# Side-chain swaps in a nanobody designed against a CdiI immunity protein

The target is a CdiI immunity protein domain-containing protein from Catenulispora sp.

Target sequence, possibly a single domain of the protein: MNDTLSKFIGLYLRYELADDYIGNDRTAKAFDDANDGALKAGFEHLLATRELTREAYLELTDVEFPTEDALYEYLQAAYSYMYEGSGTWPALPADI

Starting nanobody (VHH), numbered sequentially along the chain: QVQLVETGGGLVQAGGSLRLSCVASGGNFEIFEAGWFRQAPGKERDFVAGILVIFDYAYYQDSVKGRFTISRDNAKNTVYLQMNSLKPEDTAVYYCKAGVLILTPSNTVAAVWGRGTLVTVSS

Predicted complex (target, then binder):
Amino acid sequence: MNDTLSKFIGLYLRYELADDYIGNDRTAKAFDDANDGALKAGFEHLLATRELTREAYLELTDVEFPTEDALYEYLQAAYSYMYEGSGTWPALPADI
Amino acid sequence: QVQLVETGGGLVQAGGSLRLSCVASGGNFEIFEAGWFRQAPGKERDFVAGILVIFDYAYYQDSVKGRFTISRDNAKNTVYLQMNSLKPEDTAVYYCKAGVLILTPSNTVAAVWGRGTLVTVSS
Repeated sequence: MNDTLSKFIGLYLRYELADDYIGNDRTAKAFDDANDGALKAGFEHLLATRELTREAYLELTDVEFPTEDALYEYLQAAYSYMYEGSGTWPALPADI
Repeated sequence: QVQLVETGGGLVQAGGSLRLSCVASGGNFEIFEAGWFRQAPGKERDFVAGILVIFDYAYYQDSVKGRFTISRDNAKNTVYLQMNSLKPEDTAVYYCKAGVLILTPSNTVAAVWGRGTLVTVSS
């Protein structure tokens, strides 16, 4: 997983902040502009490979998903919001 | 409790310059993002300029690009806005915001606002 994506996940997708990301469209653009598109490319690689386990994600974010499929469904929805114009930022799983 | 204090506002003629400062004090507060917003009378508070601290990367609203520069002095815990070629439409109260997710419209514990400094640009 590339360093830019790792920083983004650890800063913005943490338990305390993930549900507050909505409306921060400039933030993802700024990350990509500062890093030659590495955030977008990092998300695409992660979604294709699923190299980040639920346990590693929990370590980064304090968010525990019930399954690997739930984690990658969440990450796909976040990507679609940020880069594909989806109208819905995903919600964290209930009761963590 | 972290506080942000803006200074440097005032009255200036069109075409002039001002430098705003925002000093953070009062605790352990990690700043990953900082920015400037402005609010003209009867309008919503609008984004002006931001900086991603971890990349030292500045970004701007289109209307100020090339005229305004955001910067940071890590040693002084201070964020600056250099405003050049000022226009009457730049007249507003300017607010500093710092923390994380500064572009979120809600007031979260992740970011704090300063109290604002008035900039008046006369023609």

Every structure and binding outcome described here is predicted by computation rather than measured.

## F55Y/T104G/S106R

F55Y/T104G/S106R is flagged for a predicted loss of affinity relative to the parent sequence, meaning the best design so far. In the nanobody's CDR2, F55 packs against target residues K7, F31, A34 and N35. Tyrosine adds a hydroxyl and keeps all of these contacts except K7. In CDR3, T104 hydrogen-bonds to the backbone of target D20 and, through its own backbone, to target N24, whereas glycine only grazes D20. Neither serine nor arginine at 106 makes steady contact.

Lost hydrogen bonds and a more flexible CDR3 could explain the decline, but the swaps are not tested separately. The starting design remains the parent sequence.

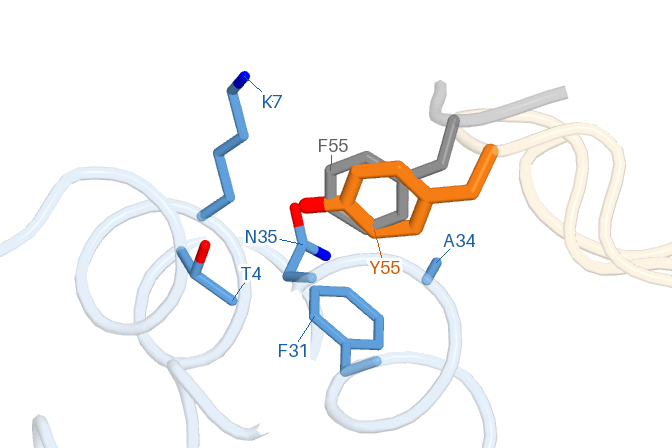
F55Y is shown near target T4, K7, F31, A34 and N35, with the old side chain in gray, the new one in orange and target residues in blue. These views use one predicted model apiece and draw its polar contacts as dashes; the description keeps to bonds found in a majority of the models.

## F55V

What F55V produces, by prediction, is weaker binding. Valine is hydrophobic like phenylalanine but much shorter, so it still meets target F31 and A34 while falling short of K7 and N35. Nanobody T104 also loses its hydrogen bond to the target D20 backbone. New contacts nearby, including a hydrogen bond from nanobody Y57 to target D33, do not compensate. This patch appears to suit the broad face of an aromatic ring, and the swap is dropped.

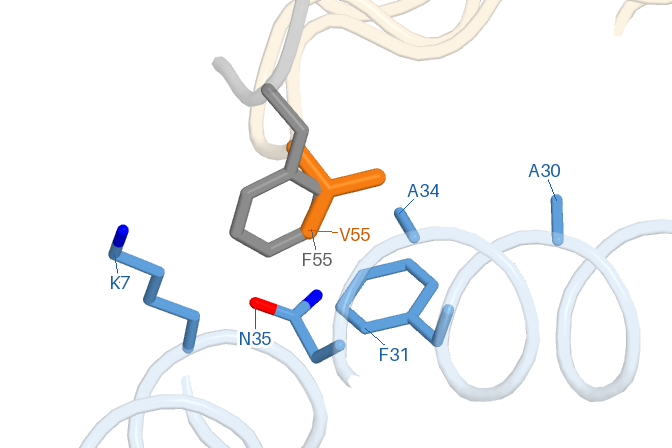
F55V is shown with target K7, A30, F31, A34 and N35.

## F32S/Y59M/T104K

F32S/Y59M/T104K is likely to be highly detrimental to predicted binding. In the parent sequence, F32 in CDR1 rests against target L11, Y59 in CDR2 covers target A30, and T104 bonds to target D20 and N24. The variant removes both rings and replaces a short hydroxyl side chain with a long, charged one. It cannot be placed reliably on the target, so its contacts are unknown and no single swap can be blamed. None is kept.

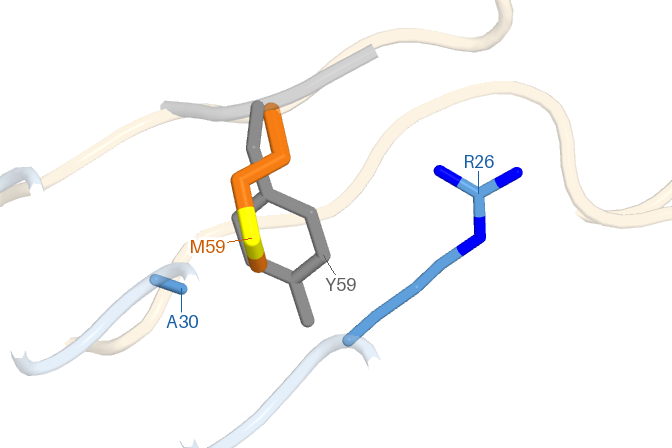
Y59M is shown near target R26 and A30, with the variant laid onto the parent sequence's pose.

## T104P

T104P against the parent sequence is roughly a tie in predicted binding. Proline has no hydroxyl, and the bond to target D20 disappears, but the backbone at 104 now hydrogen-bonds to target R26 as well as N24. Nanobody Y57 and Y59 gain bonds to target D33 and the R26 backbone, respectively, while nanobody E33, L52 and F55 each lose some packing. These changes seem to cancel, suggesting that threonine is dispensable here. The parent sequence stays as it is.

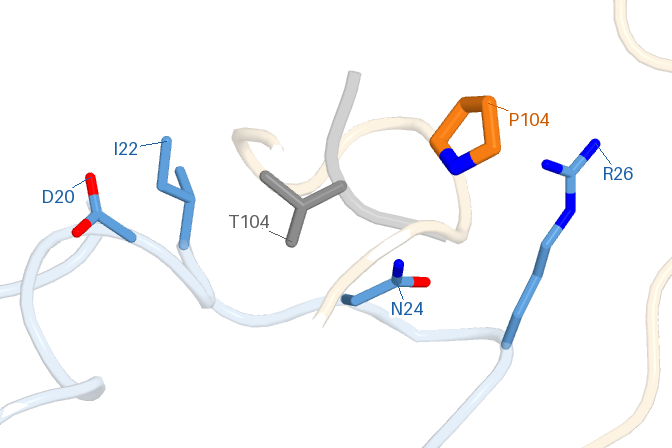
T104P is shown with target D20, I22, N24 and R26.

## L52Y/G99L/I102H

L52Y/G99L/I102H is flagged for a predicted gain in affinity. L52 in CDR2 packs against A30 and F31 on a target helix. The larger tyrosine gives up F31, keeps A30, reaches target Y12 and T27, and hydrogen-bonds to both the side chain and backbone of T27. In CDR3, G99 has no steady contact, but leucine supplies a nonpolar side chain that meets target L17. Position 102 stays clear of the target with either residue.

The pose shifts, and nanobody F32 now also packs against target Y12 and L17, although nanobody E33, F55 and Y57 each lose some packing. The new hydrogen bonds and the extra hydrophobic burial are both plausible sources of the gain, and this variant cannot distinguish them. It becomes the parent sequence.

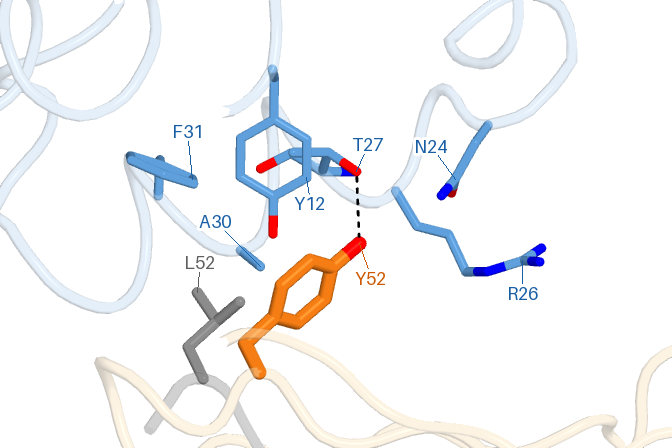
L52Y is shown with target Y12, N24, R26, T27, A30 and F31.

## H102I/T108Y

What H102I/T108Y produces in the model is tighter binding. Position 102 returns to isoleucine, still without steady contact. At 108 in CDR3, threonine and tyrosine alike only brush the target loop residues R14 and E16. The clear addition lies elsewhere, where nanobody Y52 now packs against target R26. The contacts at the swapped positions do not explain the gain, which may come from an effect on the shape of CDR3. Both swaps are carried forward.

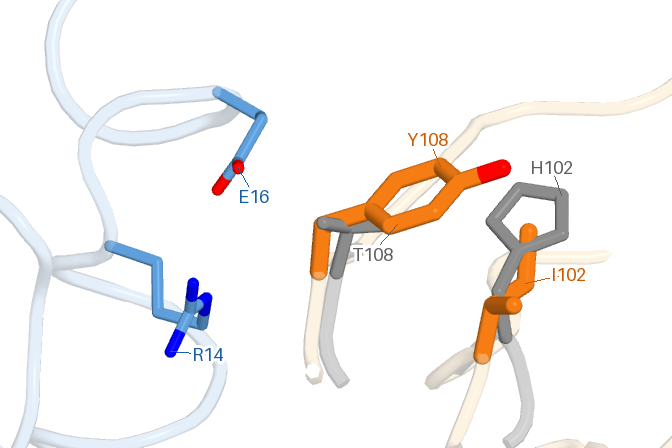
T108Y and H102I are shown with target R14 and E16.

## Y59E/V109M

Y59E/V109M is expected to be very harmful to binding relative to the parent sequence. Nanobody Y59 lies against target R26 at this stage, and V109 in CDR3 fits against target R14, E16 and L17. Glutamate could in principle pair with arginine, but it lacks the flat surface of a ring. Methionine is longer and more flexible than valine and may fit the loop poorly. With no dependable pose for the variant, both explanations remain conjecture, and the swaps are discarded.

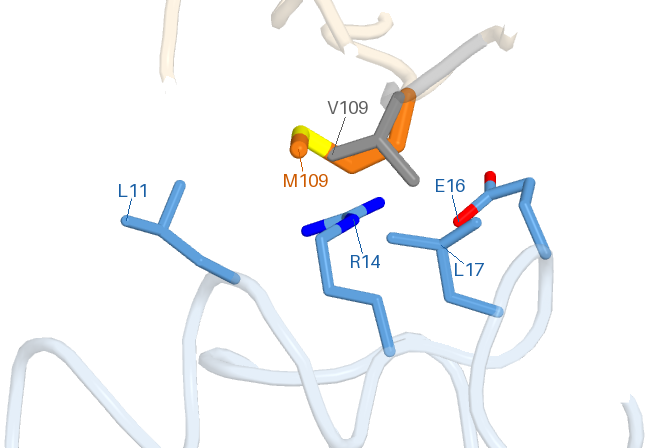
V109M is shown near target L11, R14, E16 and L17, with the variant superimposed on the parent sequence's pose.

## Y52H/L99V/Y108A

Comparing Y52H/L99V/Y108A with the parent sequence gives the parent a large advantage in predicted binding. Nanobody Y52 spans target Y12, R26, T27 and A30 and bonds to T27. Nanobody L99 now only skims target Y12 and L17, as Y108 does R14 and E16. All three replacements are smaller, so they may leave gaps at the interface or reduce support for the loops. The modelled complex is too uncertain to show which, and the parent sequence is retained.

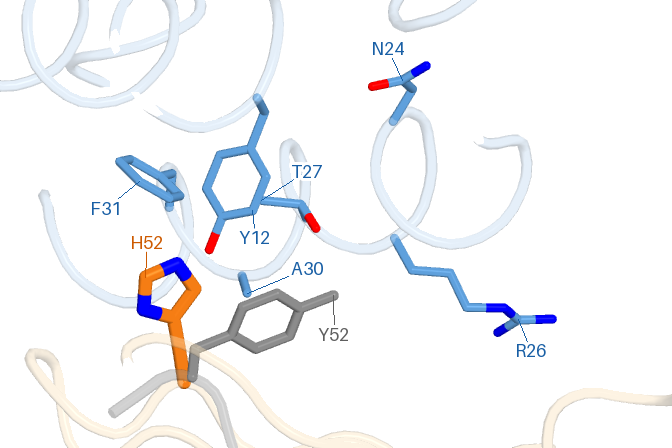
Y52H is shown with target Y12, N24, R26, T27, A30 and F31.

## L99P

L99P is flagged for a predicted drop in affinity. Leucine lightly touches target Y12 and L17, whereas proline keeps only the faint contact with L17. Nanobody V109 also loses its packing against target R14. Because proline restricts the backbone and removes an amide hydrogen, it may disturb the base of CDR3 and so affect residues farther along the loop. Leucine stays.

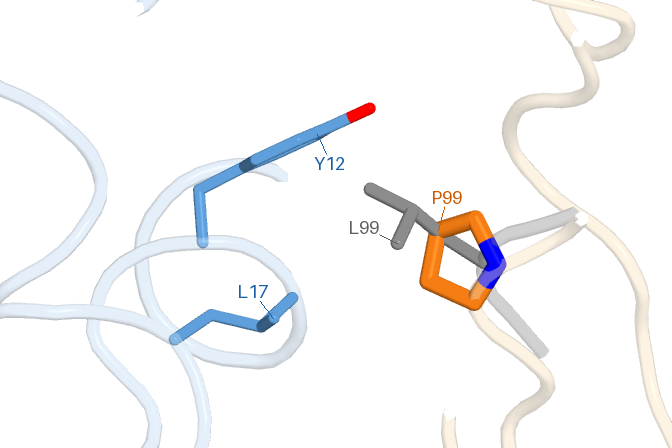
L99P is shown with target Y12 and L17.

## F32V/F55G/Y59R

What F32V/F55G/Y59R yields is far weaker predicted binding. The variant strips three aromatic rings from the nanobody: F32 from target L11, Y12 and L17, F55 from target F31 and A34, and Y59 from target R26. It also introduces a positive charge where the binder faces that arginine. No credible pose emerges. Reduced hydrophobic burial and charge repulsion could both contribute, and the variant is set aside.

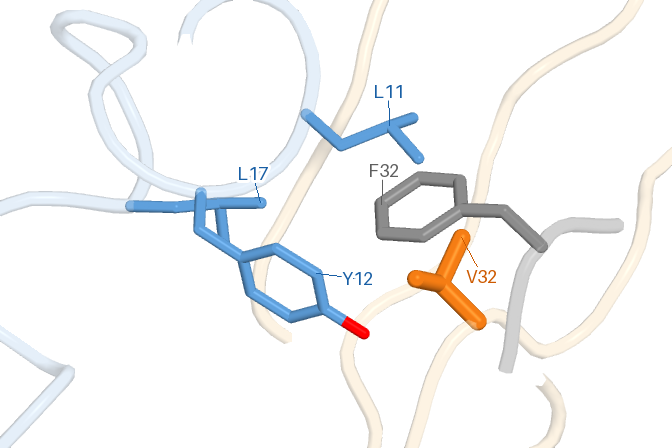
F32V is shown with target L11, Y12 and L17.

## F55H/Y57F

F55H/Y57F is predicted to be strongly detrimental compared with the parent sequence. Histidine puts a smaller, more polar ring where F55 meets the nonpolar target residues F31 and A34. Y57, also in CDR2, packs against target A30 and D33 and hydrogen-bonds to D33, which the phenylalanine side chain cannot do. Although both swaps preserve a ring, the variant finds no well-defined position on the target. Their separate effects are unknown, and neither is kept.

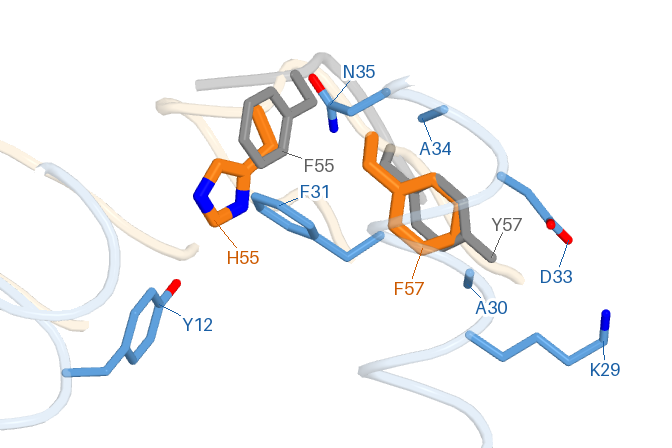
Y57F and F55H are shown with target Y12, K29, A30, F31, D33, A34 and N35.

## V109A

Between V109A and the parent sequence, predicted binding favors the parent by a wide margin. Valine packs against target R14, E16 and L17, but alanine reaches only L17. Elsewhere, nanobody framework residue F47 gains contact with target R26 as Y52 loses it. Arginine and glutamate carry nonpolar methylene groups beneath their charged tips, and valine's branched side chain probably nestles against these. This single swap marks 109 as an important position, and valine is retained.

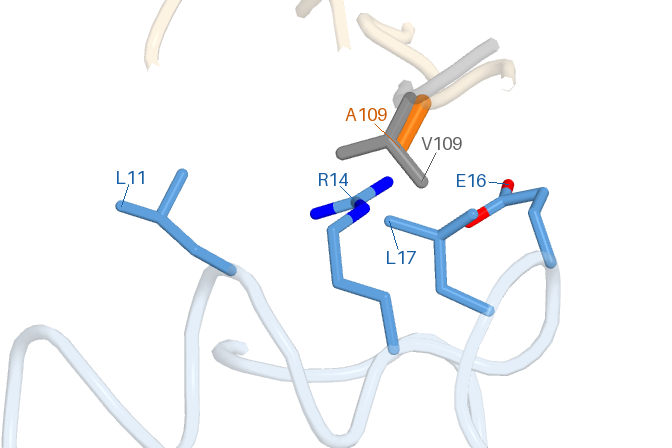
V109A is shown with target L11, R14, E16 and L17.

## Y108N

Y108N is flagged for a large predicted loss of affinity. Asparagine, like tyrosine, makes only glancing contact with target R14 and E16, so local contacts do not account for the result. The pose shifts, however. Nanobody Y52 loses its packing on target R26 and its bond to the T27 side chain, and nanobody I54 leaves target F31, while other CDR2 contacts form. The tyrosine ring may help hold CDR3, and with it the whole binder, in position. Y108 stays.

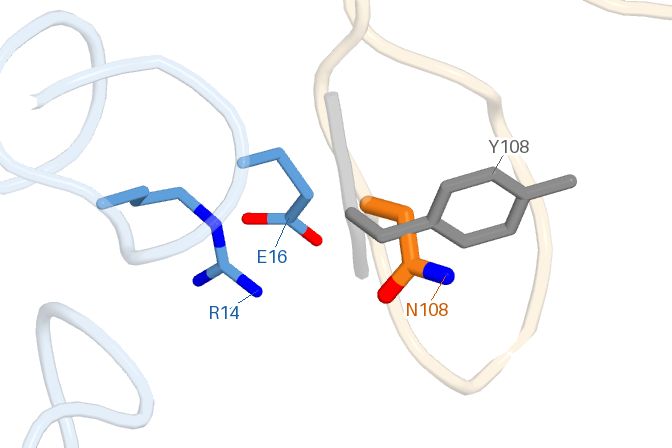
Y108N is shown with target R14 and E16.

## E33R/F55N/Y108F

What E33R/F55N/Y108F produces is much weaker binding in the model. E33 in CDR1 hydrogen-bonds to target Y12, and arginine reverses its charge and lengthens the side chain. Asparagine puts a small polar group where F55 covers target F31 and A34. Phenylalanine at 108 removes only a hydroxyl from a residue at the edge of target R14 and E16. The first two swaps are chemically more drastic, but without a trustworthy pose the loss cannot be apportioned. The parent sequence is unchanged.

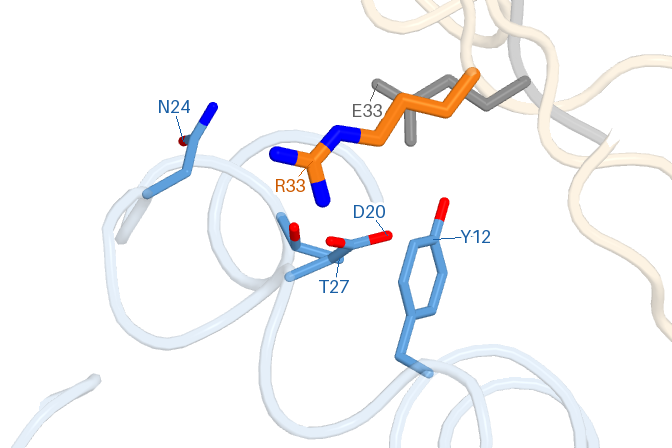
E33R is shown with target Y12, D20, N24 and T27.

## Y52L

Y52L is likely to benefit binding, as computed against the parent sequence. Restoring leucine gives up the hydrogen bonds to target T27 and the packing on Y12, R26 and T27, leaving a compact nonpolar contact with A30 and F31. Nanobody Y57 also loses its bond to target D33. In exchange, nanobody E33 packs against target Y12, F47 against R26 and F55 against K7.

Leucine seems to let its neighbors settle more closely, and buried hydrogen bonds may barely repay the cost of displacing water. The result suggests that L52Y/G99L/I102H improved despite its tyrosine, although the surrounding sequence has since changed. This variant becomes the parent sequence.

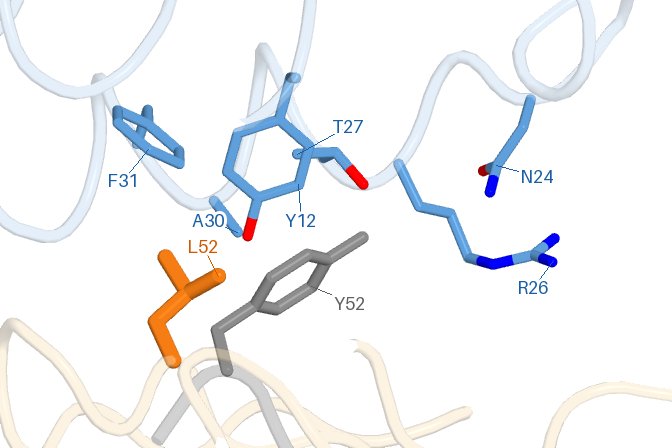
Y52L is shown with target Y12, N24, R26, T27, A30 and F31.

## F32W

F32W against the parent sequence comes out heavily in the parent's favor for predicted binding. Phenylalanine contacts target L11, Y12 and L17, while the larger tryptophan keeps only L11. In CDR3, N107 loses its backbone hydrogen bond to target R14, and V109 loses contact with target E16. The indole ring is probably too bulky for this site and unsettles the neighboring loop. F32 is kept.

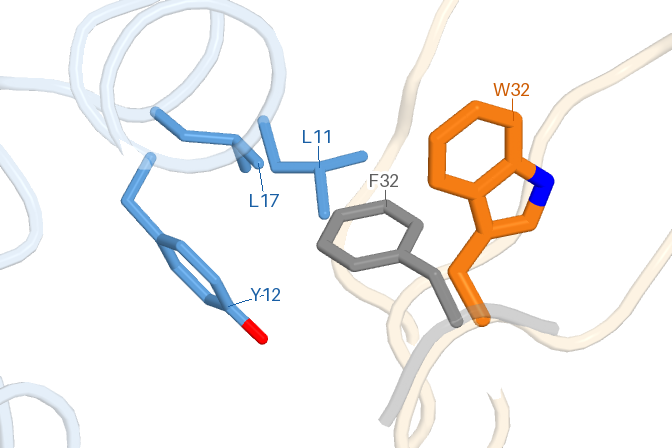
F32W is shown with target L11, Y12 and L17.

## E33D/L52D/L99I

E33D/L52D/L99I is flagged for a steep fall in predicted affinity. Nanobody E33 both bonds to and packs against target Y12, and the shorter aspartate may not reach it. L52D places a charge against the nonpolar target residues A30 and F31. L99I moves a branch closer to the backbone at a position that now packs on target Y12. Burying the charge at 52 is a plausible cause, but the pose is unresolved and the swaps are not separated. All three are dropped.

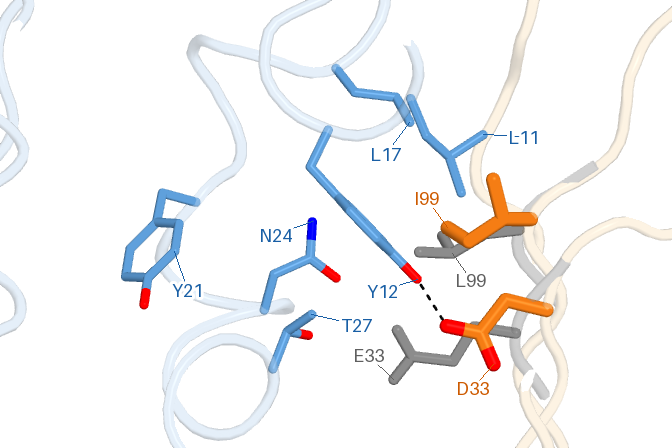
L99I and E33D are shown with target L11, Y12, L17, Y21, N24 and T27.

## The best design

The best design overall is the variant produced by Y52L: QVQLVETGGGLVQAGGSLRLSCVASGGNFEIFEAGWFRQAPGKERDFVAGILVIFDYAYYQDSVKGRFTISRDNAKNTVYLQMNSLKPEDTAVYYCKALVLILTPSNYVAAVWGRGTLVTVSS

Because positions 52 and 102 have reverted, it differs from the starting nanobody only by G99L/T108Y. Its predicted binding is far better, and its interface is modelled with confidence. L99 packs against target Y12, and Y108 against target E16. CDR3 no longer makes the starting design's contacts with target D20 and N24, and instead engages the loop containing R14, E16 and L17.

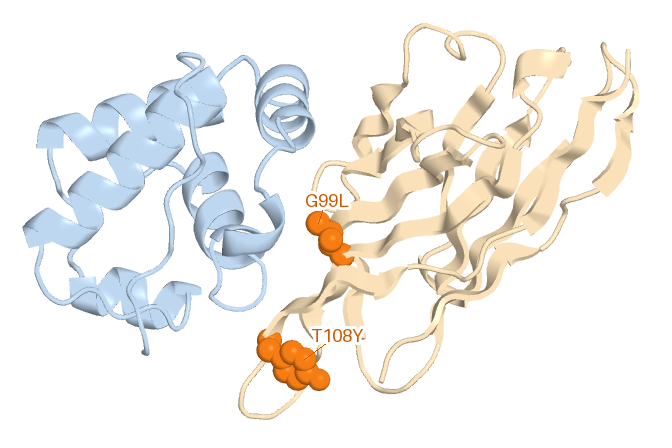
The final complex is shown with the target in pale blue, the binder in pale orange and the side chains that differ from the start as orange spheres.

## What this target wants from a binder

The predictions favor closely fitted hydrophobic side chains over three neighboring parts of the target. Around target L11, Y12 and L17, they favor phenylalanine at nanobody position 32 and leucine at 99, with E33 supplying a hydrogen bond to Y12. Along the target helix bearing A30, F31 and A34, they favor a compact leucine at 52 and phenylalanine at 55. Nanobody I54, Y57, Y59 and F47 complete this face, although none is tested alone. At the target loop of R14, E16 and L17, they favor valine at 109 and tyrosine at 108, alongside the backbone hydrogen bond from N107.

The single swaps argue against extra bulk at 32 or 52, shorter side chains at 55 or 109, proline at 99 and asparagine at 108. Variants that remove several rings, or add charge to the nonpolar contacts, also fare poorly in the predictions, though those losses cannot be assigned to individual swaps. For this target, the predictions favor a side chain that fits and leaves its neighbors in place over one that simply adds size or hydrogen bonds.